Client: The target is the putative beta-neurotoxin RjAa17f from Rhopalurus junceus.

Target sequence: KEGYPMGRNGCKIPCAINDNICKTECQAKWKQSDGYCYSPGMSCYCTNLPEDAEVWDFSNIKCRG

Starting antibody Fv: VH: QITLKESGPTLVKPTQTLTLTCTFSGFSMTTGDVMVSWIRQPPGKALEWLASIWWNDDKYNNPSLKSRLTVTKDTSKNQVVLTMTNMDPVDTATYYCARSQEGNRPSLAFDVWGQGTLVTVSS VL: DIQMTQSPSSLSTSVGDRVTITCRASQGIRKYLAWYQQKPGKAPKLLIYAASSLQSGVASRFSGSGSGTDFTFTISSLQPEDVATYFCQQDLGYPLTFGQGTKLEIK

Computed backbone of the complex, before any changes:
């Protein structure tokens, strides 16, 4: 599974150009995951997630902030 | 239904500044993850991305056009404005505005385009 | 900058034929590739995003595949209304860049 990780406020996690920050954020939530910064959208994106991983959902936006 | 429409002059003289307005409906730039962009196409040639502005006012310009481009928005009017300075006959093209909306996976593909406006730069 | 190169530049084929157009990126772009159709005098229309995802409302005869640097766009059975120019576009990084186009005609 893949998806945008959420911060504590339910929003996407911002990034600039450094993939390593996003990899760290993904692995903090899901140990065996990977991650990179989607630079044009400036948000972290995680890959290799468990199927039950809770990711940001465009159809049910919970971002408070 | 989502629509975008370009407006502005169709004839500009060399050295003049072009100002184009994109007026859109069916979506808002007051909330998340939408980008409006300007793209041009010289007659019979490839599309060239010019500039983008995000809902949160982040802006990106094509570096090949140096500092000639300014993009701004007025979210209350559903408008995005492109200003392009020092026009030259090589800038003759159809100018489009287009929308990108991120969903659950990264993509900035332009899912809705305006009809385009031909701008001719000639003495 | 990421350059996109399409092949062929033009193609003439018959209704019902399978059409294949390729697009090559100058560096890896993962799956960040879109395909557009542009008919004469009209704006481009998005057909495929994320290399292989079909845009809503687009006919199922259109498909895309590939990742990294090499991408393929296919029309499984050409219809008369598919006469158009087709463009690829990468969206991994700024500047966003387009291929030069492939003009598709019917014999």
């Amino acid at each position: 599974k893949e998806g945008y990780p959420m911060g504590r406020n339910g929003c996407k996690i911002p990034c600039a150009i450094n993939d390593n920050i996003c990899k760290t954020e993904c692995q903090a939530k899901w140990k065996q995951s990977d991650g990179y910064c989607y630079s044009p959208g400036m948000s972290c994106y995680c890959t290799n997630l468990p199927e039950d991983a809770e990711v940001w959902d465009f159809s049910n936006i919970k971002c408070r902030g | 239904q989502i629509t975008l429409k370009e407006s502005g002059p169709t004839l500009v003289k060399p050295t003049q500044t072009l100002t184009l307005t994109c007026t859109f409906s069916g979506f808002s730039m007051t909330t998340g993850d939408v980008m409006v962009s300007w793209i041009r196409q010289p007659p019979g040639k490839a599309l060239e991305w010019l500039a983008s502005i995000w809902w949160n006012d982040d802006k990106y310009n094509n570096p090949s056009l140096k500092s000639r481009l300014t993009v701004t928005k007025d979210t209350s009017k559903n408008q995005v404005v492109l200003t392009m300075t020092n026009m030259d006959p090589v800038d003759t093209a159809t100018y489009y505005c287009a929308r990108s909306q991120e969903g659950n996976r990264p993509s900035l593909a332009f899912d809705v385009w305006g009809q385009g406006t031909l701008v001719t730069v000639s003495s | 900058d990421i350059q996109m190169t399409q092949s062929p530049s033009s193609l003439s084929t018959s209704v019902g034929d399978r059409v294949t157009i390729t697009c090559r990126a100058s560096q890896g772009i993962r799956k960040y590739l879109a395909w557009y159709q542009q008919k004469p005098g009209k704006a481009p229309k998005l057909l495929i995003y994320a290399a292989s995802s079909l845009q809503s409302g687009v006919a199922s005869r259109f498909s895309g595949s590939g990742s990294g640097t090499d991408f393929t766009f296919t029309i499984s059975s050409l219809q008369p209304e598919d006469v158009a120019t087709y463009f690829c576009q990468q969206d991994l990084g700024y500047p966003l860049t387009f291929g030069q186009g492939t003009k598709l005609e019917i014999k």

Consultant: Every structure and outcome here comes from computational prediction, with no measurement of binding.

Client: Numbering each chain sequentially, what does tryptophan in place of heavy Asn104 do?

Consultant: It is predicted to impair binding. This CDR-H3 asparagine hydrogen-bonds to target Asp57 and the backbone of target Phe58. Tryptophan may be too bulky there, though the variant cannot be placed reliably. The starting design remains the template, the best design so far, on which each round builds.

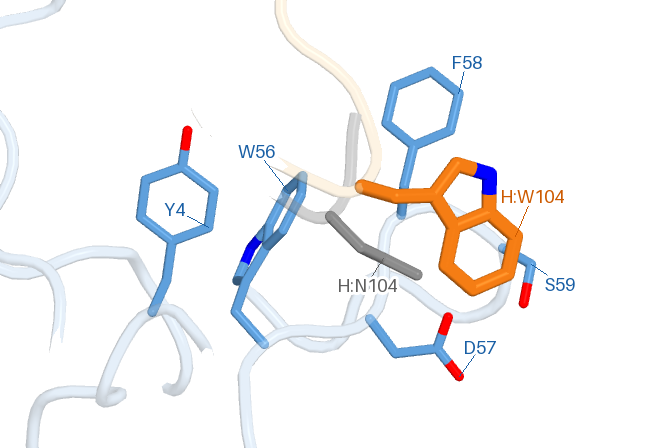
Tryptophan (new, orange) in place of heavy Asn104 (old, gray), with target residues in blue, including Asp57 and Phe58. In every panel, a dashed line is a polar contact in that particular model; some don't hold up in repeat predictions, and the text doesn't count them.

Client: And leucine in place of light Asp91, in CDR-L3?

Consultant: Predicted binding is about unchanged, so the template stays. Aspartate hydrogen-bonds to target Tyr38 through both side chain and backbone, whereas leucine only grazes it. Heavy Leu108 also loses its backbone bond to that tyrosine. The contacts do not explain why these losses cost so little.

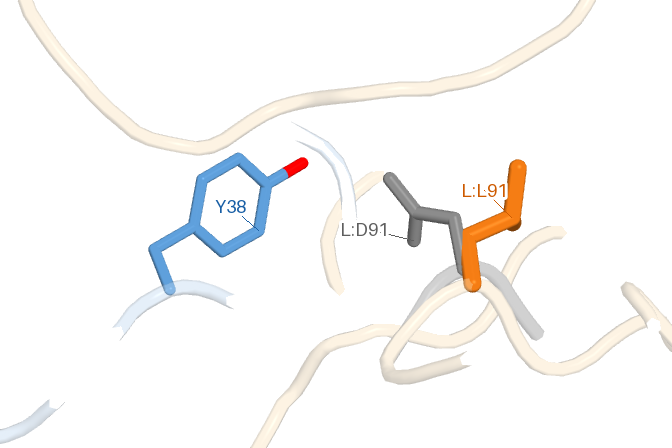
Leucine in place of light Asp91, beside target Tyr38.

Client: What about tyrosine in place of heavy Glu102, valine in place of heavy Gly103 and histidine in place of heavy Arg105?

Consultant: Together they are predicted to impair binding severely, and no dependable complex emerges. Of these CDR-H3 residues, the glutamate has most to lose: a salt bridge to target Lys12, a hydrogen bond to target Tyr4 and packing against target Tyr38. It is the likeliest culprit, but is not isolated.

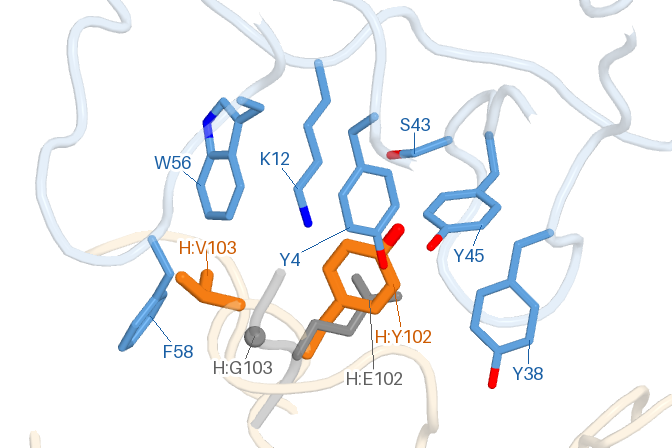
Heavy Tyr102 and Val103 overlaid on the template's pose, near target Tyr4, Lys12 and Tyr38.

Client: How does phenylalanine in place of light Arg30 fare?

Consultant: The replacement is predicted to impair binding. This CDR-L1 arginine lies against target Tyr36. A rigid ring may fit less well than a flexible, charged chain, but the variant's placement is too uncertain to tell.

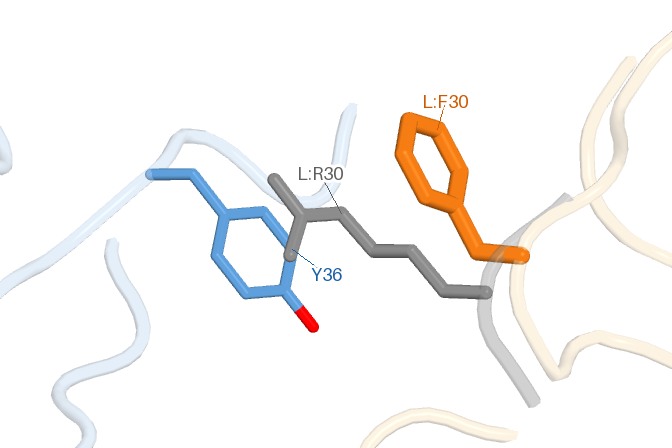
Phenylalanine in place of light Arg30, beside target Tyr36.

Client: And leucine in place of heavy Asp33, in CDR-H1?

Consultant: Binding is predicted to hold level, and the template keeps aspartate. The salt bridge to target Lys12 gives way to packing on target Trp56 and Phe58, while heavy Glu102 stops packing on target Tyr38. The hydrophobic gain plausibly offsets the losses.

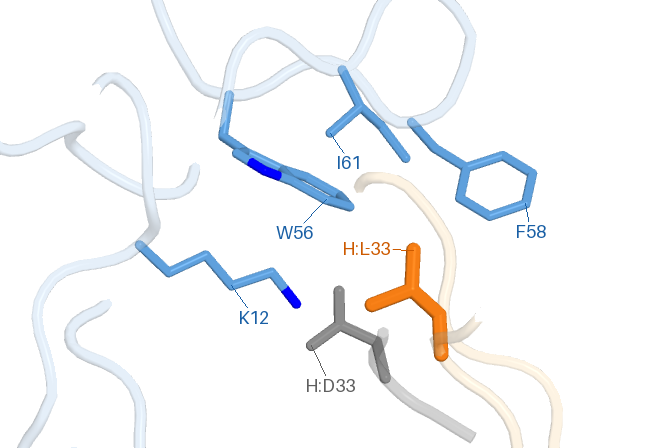
Leucine in place of heavy Asp33, with target Lys12, Trp56 and Phe58.

Client: What does aspartate in place of heavy Arg105 do?

Consultant: It makes little predicted difference and is not kept. Both side chains merely brush target Tyr4 and Tyr45, which may be why reversing the charge is tolerated. Elsewhere, light Leu92 gains a backbone hydrogen bond to target Ser39, and heavy Glu102 loses its packing on target Tyr38.

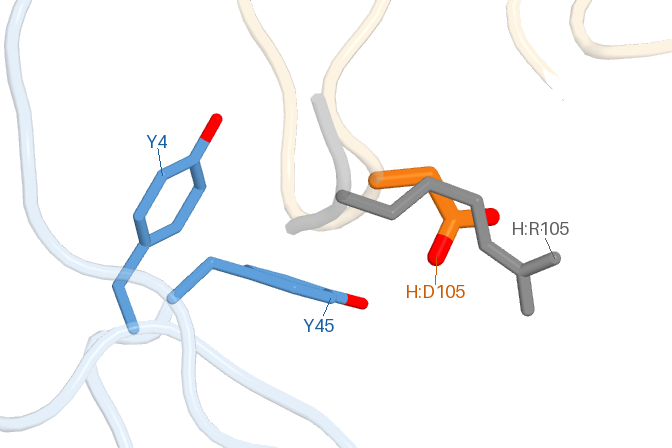
Aspartate in place of heavy Arg105, near target Tyr4 and Tyr45.

Client: Take phenylalanine in place of heavy Asp33, methionine in place of heavy Asn104 and arginine in place of light Tyr32.

Consultant: That combination is predicted to impair binding. It removes polar partners of target Lys12, Asp57 and Phe58, along with the CDR-L1 ring that rests on target Tyr36 and Tyr38. With no trustworthy structure, the blame cannot be divided.

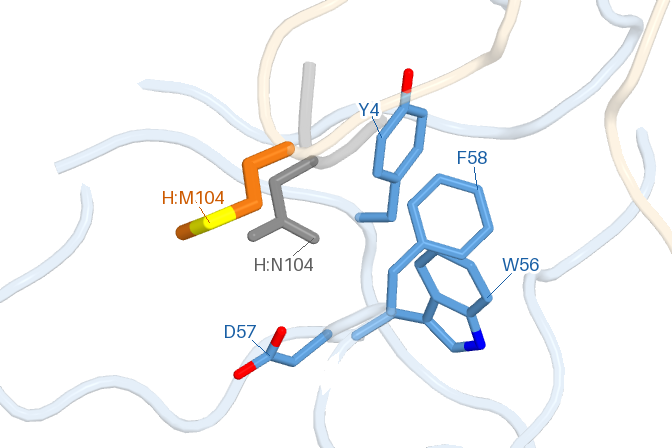
Methionine in place of heavy Asn104, near target Asp57 and Phe58.

Client: And tryptophan in place of heavy Glu102, phenylalanine in place of heavy Arg105 and valine in place of light Tyr94?

Consultant: This round is predicted to impair binding greatly, leaving the binding mode unresolved. The glutamate's charge goes, as does the CDR-L3 tyrosine that lies against target Pro40 and hydrogen-bonds to its backbone. Either loss, or the added bulk in CDR-H3, could be responsible.

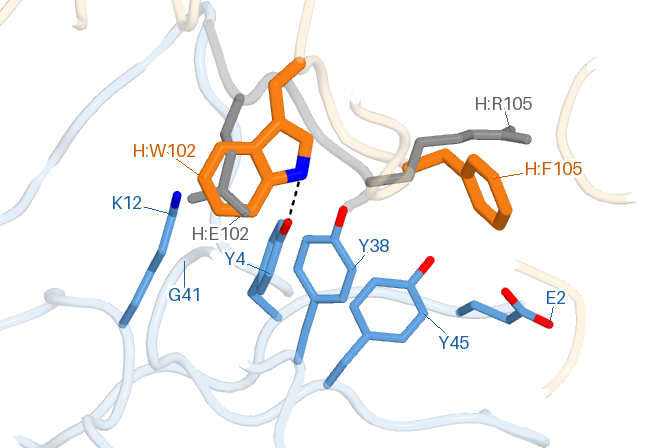
Heavy Trp102 and Phe105, with target Tyr4, Lys12, Tyr38 and Tyr45.

Client: What about isoleucine in place of heavy Gly32, methionine in place of heavy Gly103 and phenylalanine in place of light Leu96?

Consultant: These are predicted to improve binding greatly, and all three enter the template. The old residues make little or no steady contact. Now heavy Ile32 in CDR-H1 meets target Trp56, heavy Met103 rests on target Phe58 and forms a backbone hydrogen bond to target Trp56, and light Phe96 in CDR-L3 reaches target Pro40.

Covering these hydrophobic surfaces apparently outweighs the hydrogen bonds lost, from heavy Asn104 to target Asp57 and from heavy Leu108 to target Tyr38. This round alone credits no single replacement.

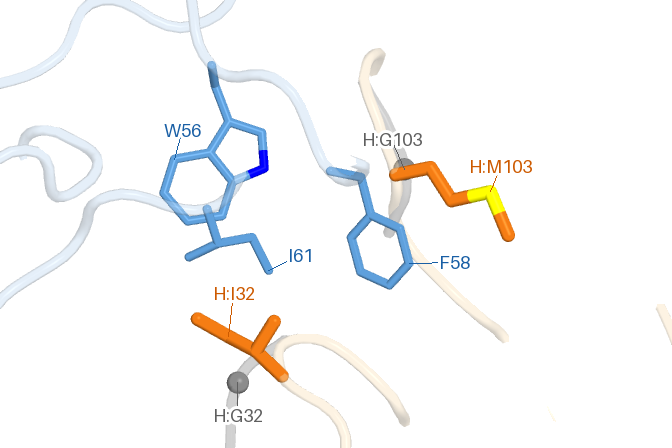
Heavy Met103 and Ile32 in place of glycines, with target Trp56, Phe58 and Ile61.

Client: How does aspartate in place of heavy Asn104 compare?

Consultant: Predicted binding is much the same, so asparagine stays. The similarly shaped aspartate keeps the hydrogen bond to the backbone of target Phe58. That seems to suffice, although its charge sits near the likewise negative target Asp57, and heavy Met103 and Arg105 lose backbone bonds to target Trp56 and Tyr4, respectively.

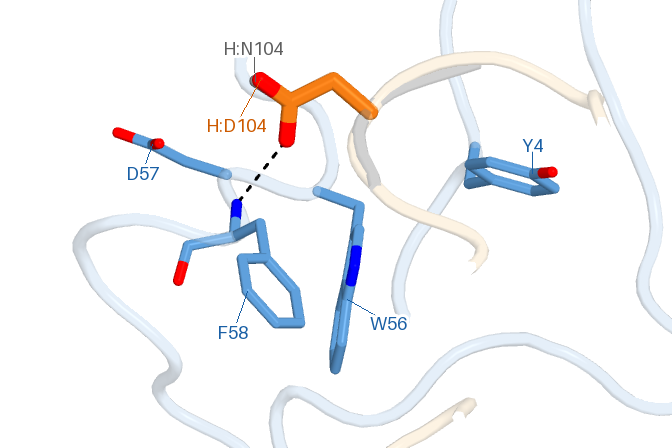
Aspartate in place of heavy Asn104, near target Asp57 and Phe58.

Client: And isoleucine in place of heavy Asn104?

Consultant: It is predicted to impair binding sharply. Isoleucine only skims the surface and cannot supply the side-chain bond to the backbone of target Phe58. Heavy Met103 again loses its bond to target Trp56, but aspartate tolerates that, suggesting that the position needs a small, polar side chain.

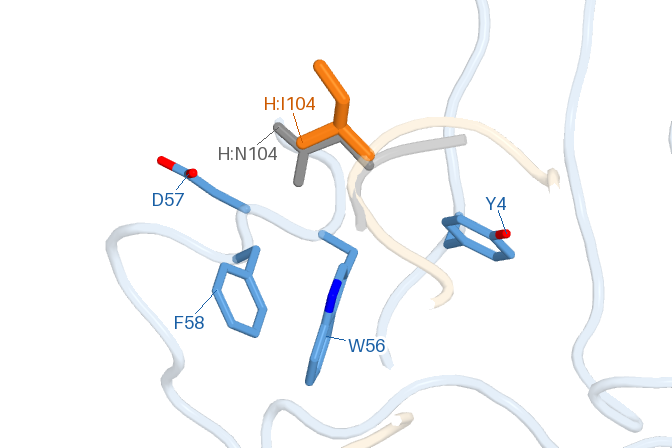
Isoleucine in place of heavy Asn104, near target Trp56, Asp57 and Phe58.

Client: What follows from glycine in place of heavy Asp33, valine in place of heavy Glu102 and serine in place of heavy Met103?

Consultant: The set is predicted to impair binding severely, with no reliable placement. Both acidic partners of target Lys12 disappear, together with the methionine covering target Phe58. Several losses probably add up.

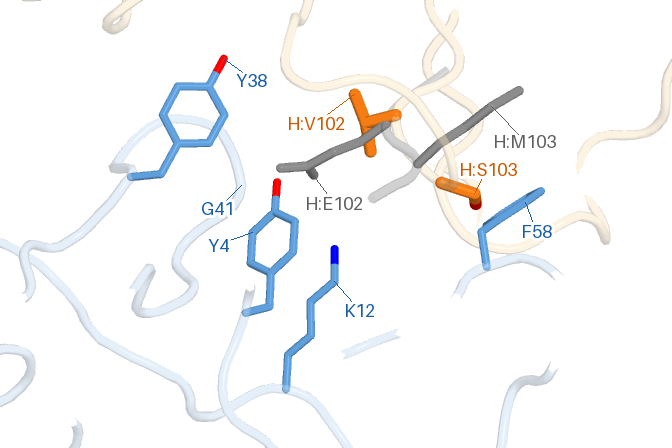
Heavy Val102 and Ser103 overlaid on the template's pose, near target Tyr4, Lys12 and Phe58.

Client: And isoleucine in place of heavy Arg105?

Consultant: This is predicted to improve binding and joins the template. The backbone hydrogen bond to target Tyr4 persists, while heavy Asn104 stops packing on target Asp57, so the contacts do not explain the gain. Since aspartate brings no benefit here, losing the positive charge seems insufficient; perhaps the branched side chain steadies the loop.

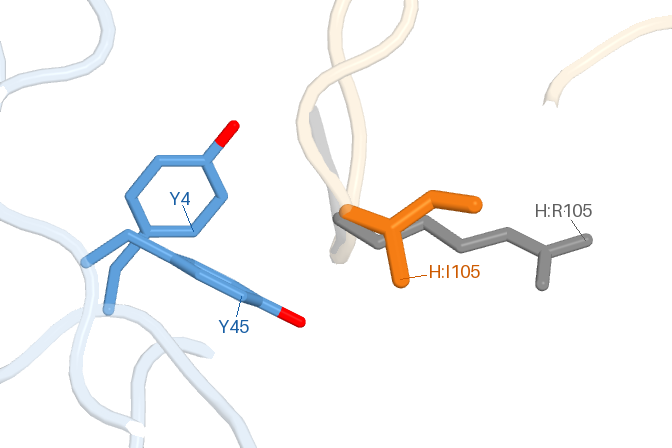
Isoleucine in place of heavy Arg105, near target Tyr4 and Tyr45.

Client: What about glycine in place of heavy Ile32?

Consultant: Going back is predicted to impair binding, which shows that the isoleucine contributes in its own right. Its packing on target Trp56 vanishes, as do the backbone bonds from heavy Met103 and Ile105. Renewed contacts from heavy Asn104 to target Asp57 and heavy Leu108 to target Tyr38 apparently fail to compensate.

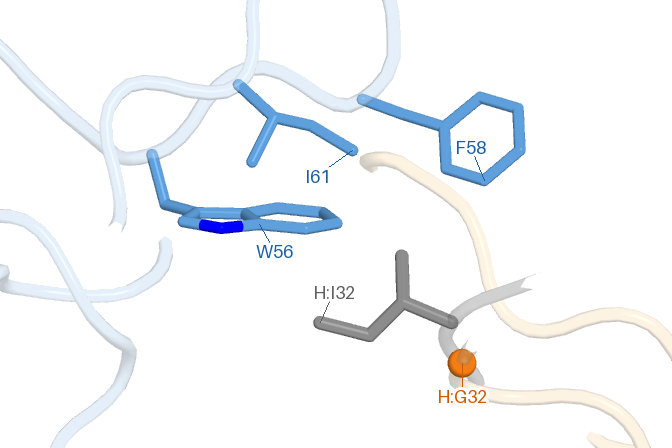
Glycine in place of heavy Ile32, with target Trp56, Phe58 and Ile61.

Client: How does histidine in place of light Tyr32 do?

Consultant: It is predicted to improve binding and is carried forward. Like tyrosine, histidine hydrogen-bonds to target Tyr36 and nestles against target Tyr36 and Tyr38, while light Lys31 loses a salt bridge to target Glu2. The smaller ring may fit more comfortably, but the contacts give no clear reason.

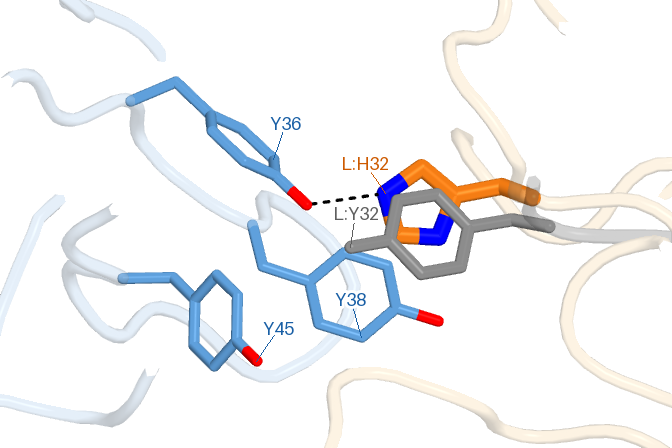
Histidine in place of light Tyr32, with target Tyr36 and Tyr38.

Client: Consider phenylalanine in place of heavy Glu102, methionine in place of light Asp91 and leucine in place of light Phe96.

Consultant: Jointly they are predicted to impair binding greatly. Heavy Phe102 still touches target Tyr38 but lacks the polar links to target Tyr4 and Lys12. Light Met91 keeps only the backbone bond to target Tyr38, light Leu96 lets go of target Pro40, and heavy Met103 and Ile105 lose their backbone bonds. New heavy-chain contacts with target Pro40, Met42 and Ile61 do not make up for this. The glutamate is again a suspect, though never replaced alone.

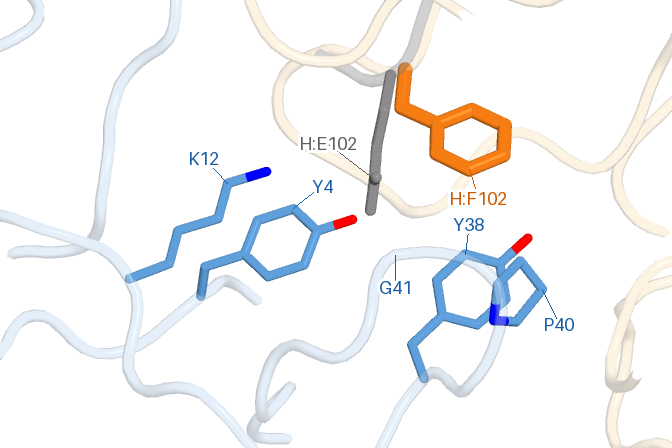
Phenylalanine in place of heavy Glu102, with target Tyr4, Lys12 and Tyr38.

Client: And valine in place of heavy Pro106?

Consultant: Valine is predicted to impair binding. Both residues sit against target Tyr4, Tyr38 and Tyr45, but heavy Met103 and Ile105 lose their backbone bonds, even as heavy Asn104 regains its bond to target Asp57. Proline's rigidity probably helps shape CDR-H3.

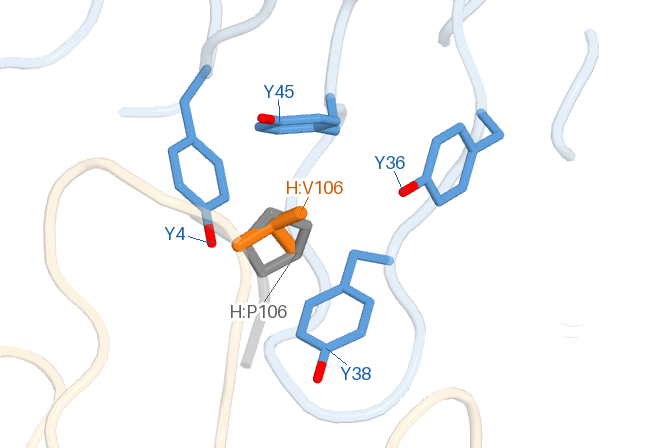
Valine in place of heavy Pro106, among target Tyr4, Tyr38 and Tyr45.

Client: What about isoleucine in place of light His32?

Consultant: Binding is predicted to stay about level, so histidine remains. Isoleucine keeps the packing on target Tyr36 and Tyr38 without the hydrogen bond. That bond may be dispensable, or offset by a restored backbone bond from heavy Leu108 to target Tyr38 and a new salt bridge from light Arg30 to target Asp19.

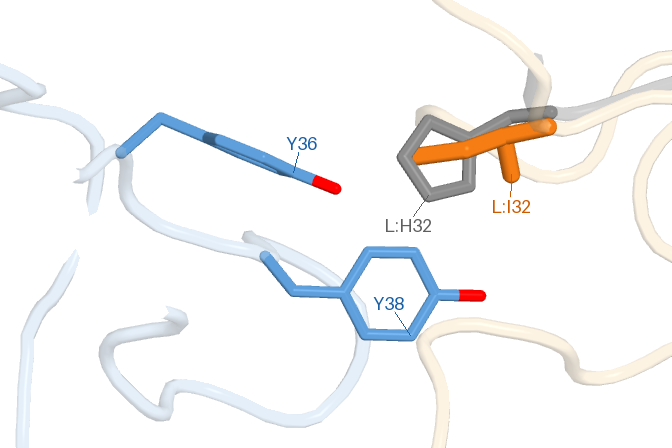
Isoleucine in place of light His32, with target Tyr36 and Tyr38.

Client: Which variant ranks highest overall?

Consultant: The one carrying heavy Ile32, Met103 and Ile105 with light His32 and Phe96. It is predicted to bind far better than the start, with a confidently modelled interface.

Its sequence: VH: QITLKESGPTLVKPTQTLTLTCTFSGFSMTTIDVMVSWIRQPPGKALEWLASIWWNDDKYNNPSLKSRLTVTKDTSKNQVVLTMTNMDPVDTATYYCARSQEMNIPSLAFDVWGQGTLVTVSS VL: DIQMTQSPSSLSTSVGDRVTITCRASQGIRKHLAWYQQKPGKAPKLLIYAASSLQSGVASRFSGSGSGTDFTFTISSLQPEDVATYFCQQDLGYPFTFGQGTKLEIK

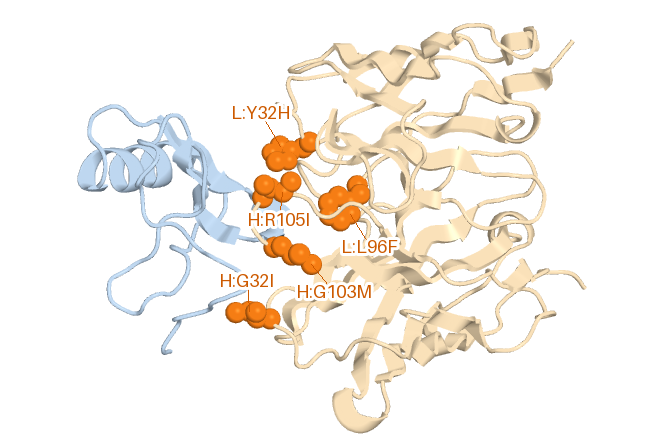
The whole complex, with the target pale blue, the binder pale orange and side chains that differ from the start as orange spheres.

Client: What does this target want from a binder?

Consultant: The predictions favor hydrophobic cover for target Trp56 and Phe58, from heavy Ile32 and Met103, and aromatic rings at light 94 and 96 against target Pro40. Among these, only heavy Ile32 is assessed alone. In CDR-H3 they favor glutamate at heavy 102 facing target Lys12 and Tyr4, a small hydrogen-bonding residue at heavy 104, isoleucine at heavy 105 and proline at heavy 106. Against target Tyr36, they favor arginine at light 30 and histidine or isoleucine at light 32. Heavy 33 and light 91 tolerate leucine.

They argue against hydrophobic side chains at heavy 104, glycine at heavy 32, valine at heavy 106, phenylalanine at light 30 and combinations that remove heavy Glu102.